Biochemist: The target is a bacterial ethanolamine utilization protein.

Target sequence: MKKIMLIGRTSCGKTTLTQKLMNEEVKYKKTQAVSYKSRIIDTPGEYVENKIYYKSLLVLSADAKIIILVQSAIDGATLFPPKFSTMFPKKEVIGLVTKIDLEGADIERSKRFLLEAGATEVFTIGLNDKKGLEAIKKRLVMNES

Starting binder: QTLRELMEDFLSDEEFDFVMDRYSYDELRNVFLIFFGYFYGYSDRDITREFDRKYRRYLRRRQ

The predicted pose of the binder on its target:
Amino acid sequence: MKKIMLIGRTSCGKTTLTQKLMNEEVKYKKTQAVSYKSRIIDTPGEYVENKIYYKSLLVLSADAKIIILVQSAIDGATLFPPKFSTMFPKKEVIGLVTKIDLEGADIERSKRFLLEAGATEVFTIGLNDKKGLEAIKKRLVMNES
Amino acid sequence: QTLRELMEDFLSDEEFDFVMDRYSYDELRNVFLIFFGYFYGYSDRDITREFDRKYRRYLRRRQ
């Protein structure tokens, strides 16, 4: 089973996204739903905040097919260097802009950060954003087939 | 700390073997170029020279 790796600074919303995906997994598990619990590699925010931990990102990514770079829309800066996606050869690198519902959110700046980092697609999600969550799930299910 | 020492600290021989078994030479060399070029300011030439030294050790371990 190919895995999904989440990378982002502390407080960018990775843990909340992981929990939302796991709650959907529990809801469907009794019938025939794809399990997200065994597929998600949630990385500590420290791993992108401190370059000494970049080896851990590289090693963990070996088992992943999809890398999700998570950027909070209320952060005015990014921790992802230009062309960060080059760290993950042969992996699908996509972006996710979180907290789009909060005051001070700048979606276009955040998309630009993720595209400059090498994400090929960028999704958005806010608080209780059912449409945003479904778009992400659809993208992740398509790679299961 | 020298570039050689930094690279040894970045990936041990065991870790290097693990990732080399899963990635190509060009792919892993590009990772090293980005990391040591961006964060430490070394030239592509110096990074490639030291990467090739680690890579030749990997090849010898695989004999």

Structural biologist: Every structure and binding effect here is inferred by computation, not observed.

Biochemist: What does Leu28Val/Phe39Ala do to the starting binder?

Structural biologist: It brings a large predicted loss, and no reliable complex emerges. Both positions lie in the binder's third helix, where Leu28 only grazes target Leu58, while Phe39 packs against target Lys51 and Tyr54. Removing the ring is the likelier cause, but this pair cannot separate the two.

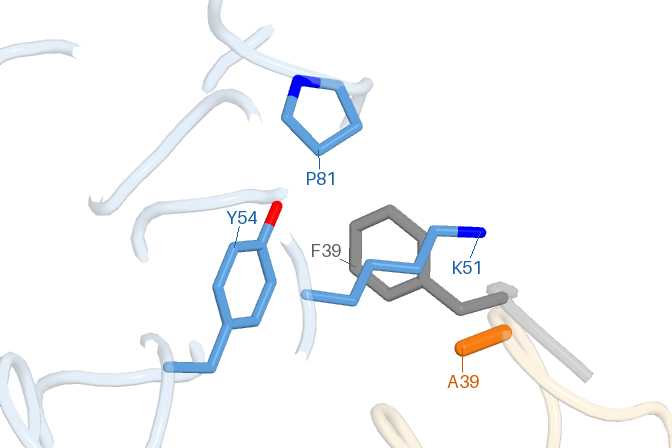
Phe39Ala near target Lys51, Tyr54 and Pro81, with the old side chain gray, the new one orange and target residues blue. These views use one predicted model apiece and draw its polar contacts as dashes; the text counts only contacts that most of the models share.

Biochemist: What about Asp9Gln?

Structural biologist: The predicted effect is neutral, so the starting design stays. Either residue at this first-helix position only brushes target Lys55, which suggests the negative charge contributes little.

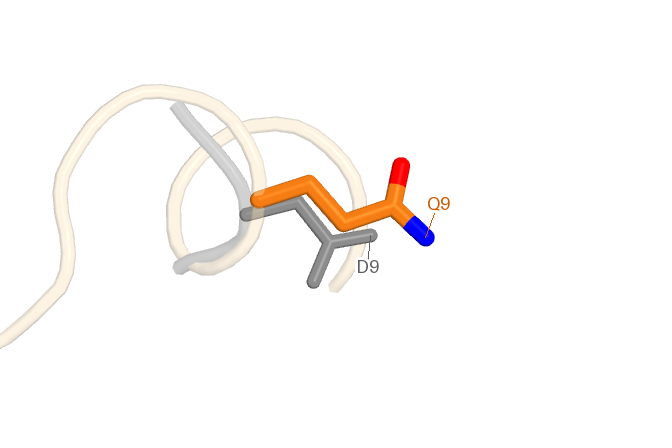
Asp9Gln, with no target residue close enough to be drawn.

Biochemist: And Phe39Val by itself?

Structural biologist: That candidate ranks far lower, with its placement uncertain. Valine is hydrophobic but short, and probably cannot cover target Tyr54 and the hydrocarbon stem of Lys51 as the ring does.

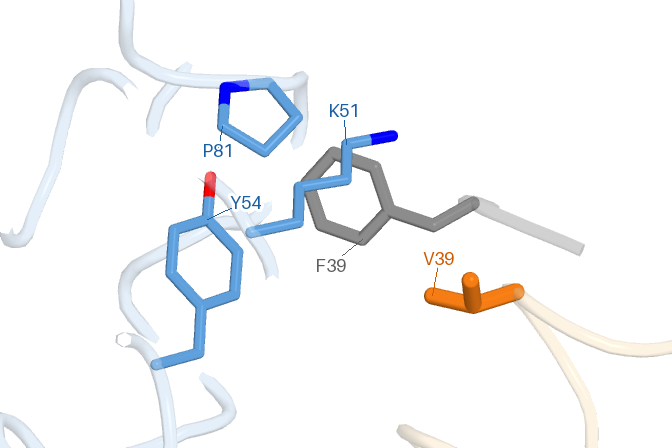
Phe39Val near target Lys51, Tyr54 and Pro81.

Biochemist: How does Glu15Phe fare?

Structural biologist: The predicted effect is strongly negative. Glu15, in the binder's second helix, forms a salt bridge with target Lys55. Phenylalanine cannot supply that charge pairing, which may be why the model finds no convincing fit.

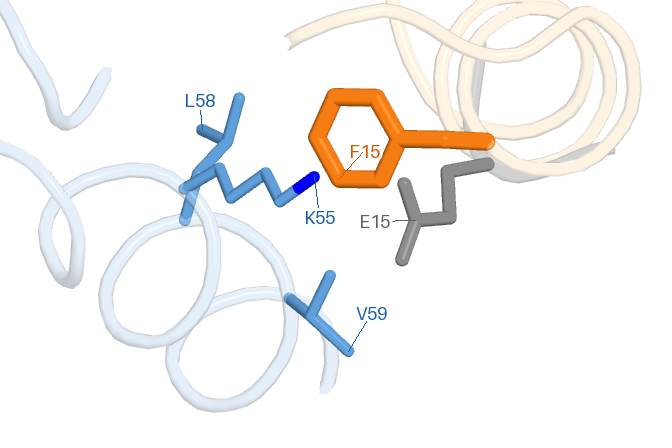
Glu15Phe near target Lys55, Leu58 and Val59.

Biochemist: What happens with Tyr23Asn?

Structural biologist: It gives a predicted gain and becomes the running best. Tyr23, in a binder loop, rests against target Pro89 and Lys91, whereas asparagine just skims Pro89 and Lys90. Less contact doesn't explain a gain, though a small polar residue might suit the loop better.

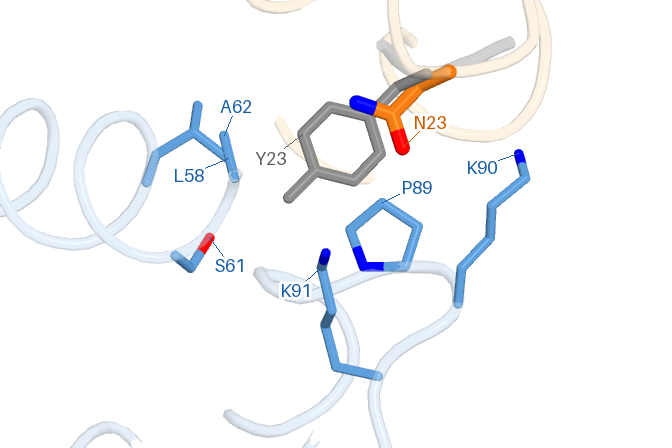
Tyr23Asn near target Pro89, Lys90 and Lys91.

Biochemist: With Asn23 in place, what does Tyr40Phe do?

Structural biologist: It ranks much lower, and the binding mode becomes unclear. Binder Tyr40, in the third helix, lies against target Lys51. The replacement removes only a hydroxyl, and no hydrogen bond to the target is evident there, so the contacts leave this unexplained.

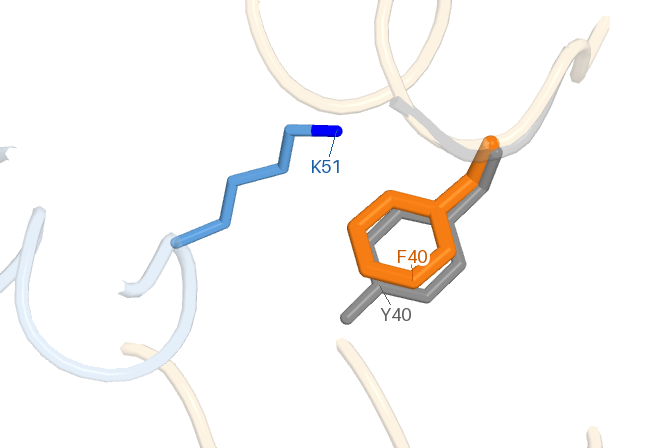
Tyr40Phe beside target Lys51.

Biochemist: How about Val31Trp?

Structural biologist: That is a predicted loss. In the third helix, Val31 nestles against target Met87 and Pro89. Tryptophan keeps Met87 and reaches Tyr54 and Leu58, but gives up Pro89. Binder Leu11 and Glu15 now pack on target Lys55, and binder Leu28 on Leu58, while binder Phe10 loses Leu58. The bulky ring seems to rearrange the interface without improving its fit.

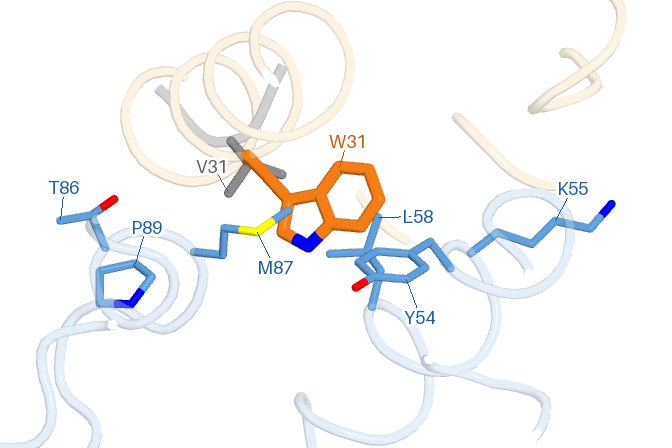
Val31Trp near target Tyr54, Leu58, Met87 and Pro89.

Biochemist: And Val31Ala?

Structural biologist: The predicted loss is large, with no dependable arrangement of the chains. A lone methyl group probably leaves unfilled the space valine occupies beside target Met87 and Pro89.

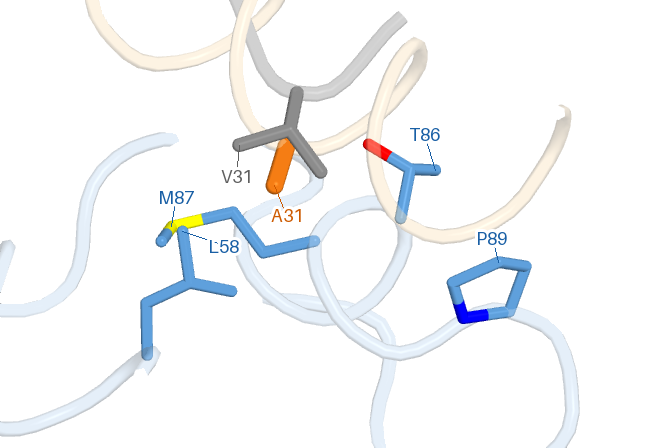
Val31Ala near target Leu58, Met87 and Pro89.

Biochemist: Where does Phe10Val/Glu27Leu land?

Structural biologist: It ranks far lower, and the model cannot place it with confidence. Phe10, in the first helix, covers target Tyr54, Lys55 and Leu58. Glu27, in the third, packs against target Pro89 and Lys90 and forms a salt bridge with the latter. A ring and a charge disappear together, so either could be responsible.

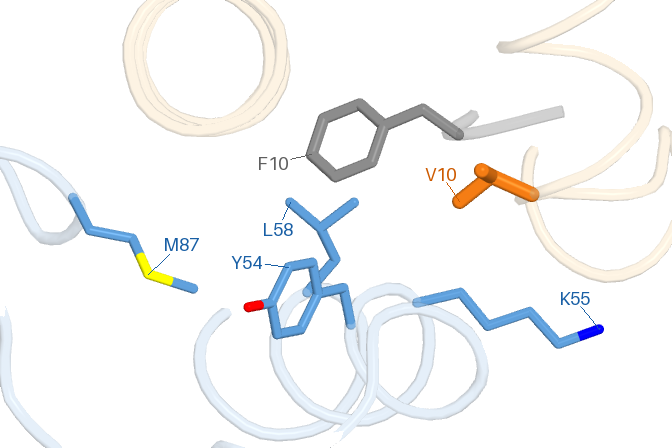
Phe10Val near target Tyr54, Lys55, Leu58 and Met87.

Biochemist: What comes of Leu11Val/Leu28Ile?

Structural biologist: The effect is predicted to be sharply negative, leaving no trustworthy complex. Binder Leu11, in a loop, lightly touches target Lys55, Leu58 and Val59, and Leu28 is similarly marginal beside Leu58. Such faint contacts don't account for the loss. Branching close to the backbone might disturb the binder's own fold.

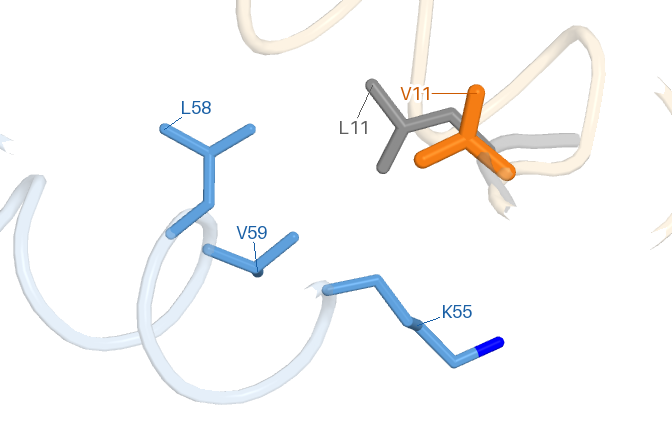
Leu11Val near target Lys55, Leu58 and Val59.

Biochemist: What about Val31Leu?

Structural biologist: It ranks much lower, without a well-defined position on the target. Leucine is just as nonpolar as valine, but longer and differently branched. Since alanine and tryptophan also lose, I infer that the site by target Met87 and Pro89 is selective for valine's size and shape.

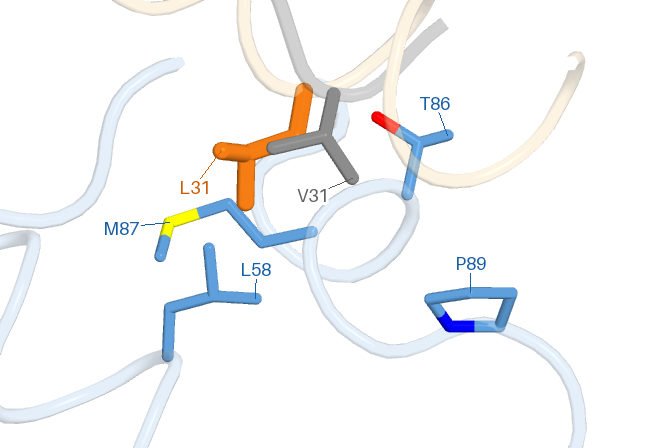
Val31Leu near target Leu58, Met87 and Pro89.

Biochemist: How does Tyr38Trp/Phe39Met compare?

Structural biologist: It shows a large predicted loss, and its docking is unresolved. Binder Tyr38, in the third helix, lies on target Pro81 and Pro82, a good partnership for a flat ring. Tryptophan might crowd that spot, or flexible methionine might poorly replace Phe39 against target Lys51 and Tyr54. Neither replacement is isolated.

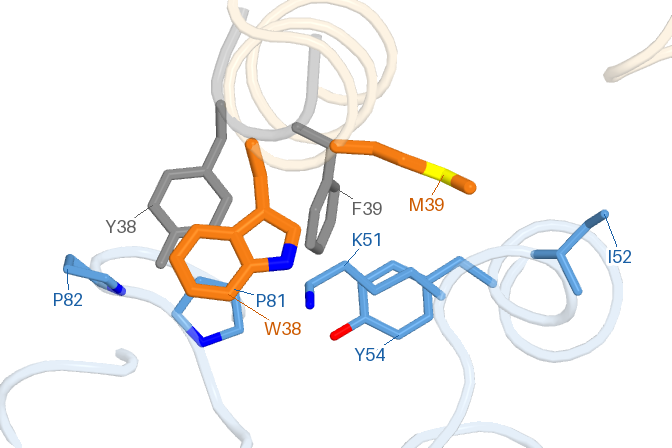
Tyr38Trp/Phe39Met near target Lys51, Tyr54, Pro81 and Pro82.

Biochemist: What does Ile34Trp/Phe35Tyr do?

Structural biologist: The predicted effect is strongly positive, making this the running best. Both residues sit in the third helix. Where Ile34 packs only on target Thr86, tryptophan spreads across Tyr54, Pro81, Lys83, Phe84, Thr86 and Met87, and hydrogen-bonds to the backbone of Pro82 and Lys83. Binder Tyr35 keeps phenylalanine's packing on target Lys51 and Tyr54 and adds a hydrogen bond to the Lys51 backbone. Elsewhere, binder Arg22 gains a backbone hydrogen bond with target Lys90.

Biochemist: Which replacement deserves the credit?

Structural biologist: They arrive together, so I can't assign it. Each offers an aromatic surface with a hydrogen-bond donor, which plausibly suits a hydrophobic patch edged by exposed backbone carbonyls.

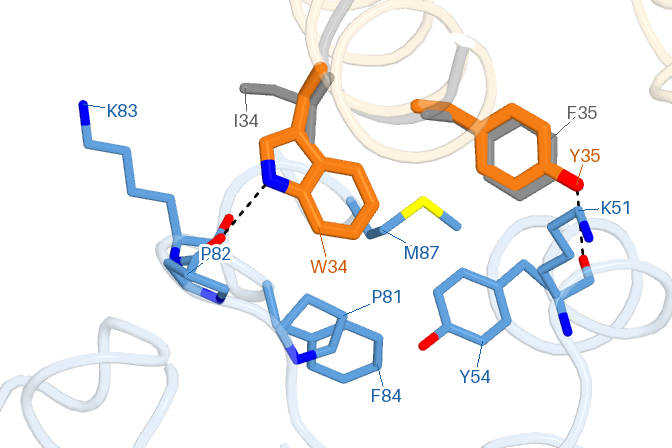
Ile34Trp/Phe35Tyr near target Lys51, Tyr54, Pro81, Pro82, Lys83, Phe84 and Met87.

Biochemist: Carrying Asn23, Trp34 and Tyr35 forward, what about Val19Ile?

Structural biologist: It ranks about level, and the running best is unchanged. Val19, in the second helix, contacts target Leu58, and isoleucine also reaches Val59. The extra carbon apparently fits but adds little.

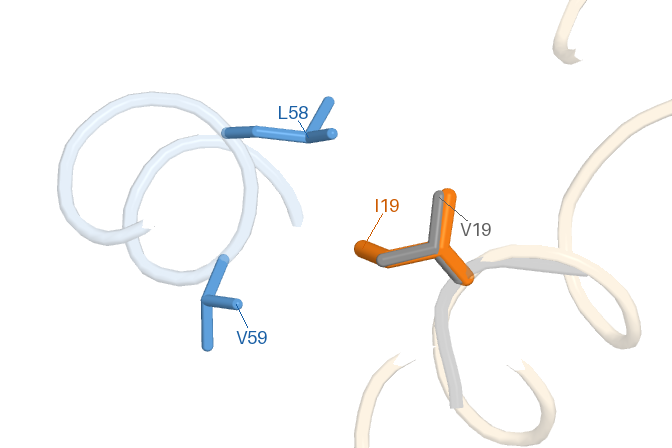
Val19Ile beside target Leu58 and Val59.

Biochemist: And Glu15Arg?

Structural biologist: The predicted effect is negative. The salt bridge with target Lys55 disappears, and arginine merely brushes Val59. Binder Phe16, Val19 and Arg22 pick up packing on target Leu58, Val59 and Ala62, respectively, while binder Phe18 loses Val59. Together with the phenylalanine result, this suggests that Lys55 favors an acidic partner.

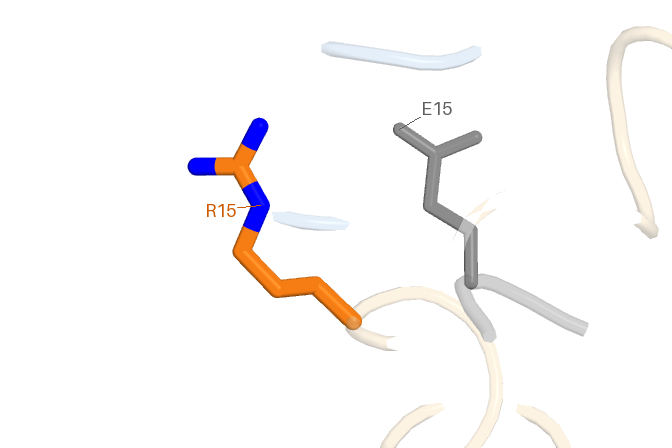
Glu15Arg, with the old binder laid onto the new pose and no target residue close enough to be drawn.

Biochemist: How does Leu11Ile/Phe39Val fare?

Structural biologist: It ranks lower. Ile11 packs on target Lys55, which leucine only grazes. Binder Glu15 gains packing on Lys55 and Val59, and binder Val19 on Val59. However, Val39 keeps target Lys51 without reaching Tyr54, and binder Tyr40 loses Lys51. This agrees with the earlier loss for Phe39Val, although the drop is milder. Trp34 and Tyr35 may cushion it, but Ile11 could also contribute.

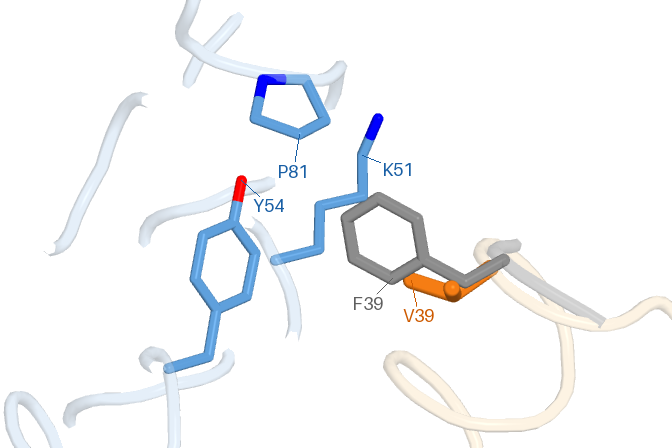
Phe39Val near target Lys51, Tyr54 and Pro81.

Biochemist: Which design is best overall?

Structural biologist: The one carrying Tyr23Asn/Ile34Trp/Phe35Tyr. It ranks far higher than the start, and its interface is predicted with confidence.

Final sequence: QTLRELMEDFLSDEEFDFVMDRNSYDELRNVFLWYFGYFYGYSDRDITREFDRKYRRYLRRRQ

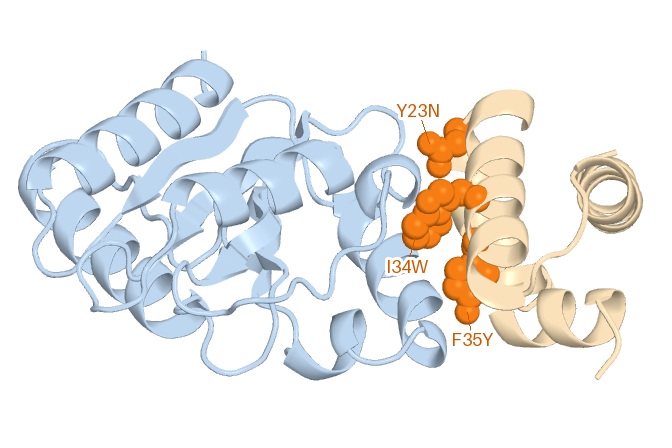
The whole final complex, with the target pale blue, the binder pale orange and side chains that differ from the start as orange spheres.

Biochemist: So what does this target want from a binder?

Structural biologist: The predictions favor an aromatic-rich helix laid across target Lys51, Tyr54 and the stretch from Pro81 to Met87. On the binder, that means Trp34 and Tyr35, supported as a pair, combining broad packing with hydrogen bonds to the target backbone. Beside them, Phe39 and Tyr40 are favored against Lys51, Tyr38 covers the prolines, and compact Val31 fits by Met87 and Pro89.

Binder Phe10, Phe18 and valine or isoleucine at 19 supply hydrophobic cover along the target helix bearing Leu58, Val59 and Ala62. Acidic Glu15 and Glu27 pair with target Lys55 and Lys90, although Glu27, like Phe10 and Tyr38, is never changed alone. In the binder loop, asparagine is favored over tyrosine at 23.

The predictions argue against shrinking Phe39, removing the Tyr40 hydroxyl, resizing Val31 or giving up the negative charge at 15. Extra contact alone is no guide: added bulk is favored only where it appears to fit without displacing its neighbors.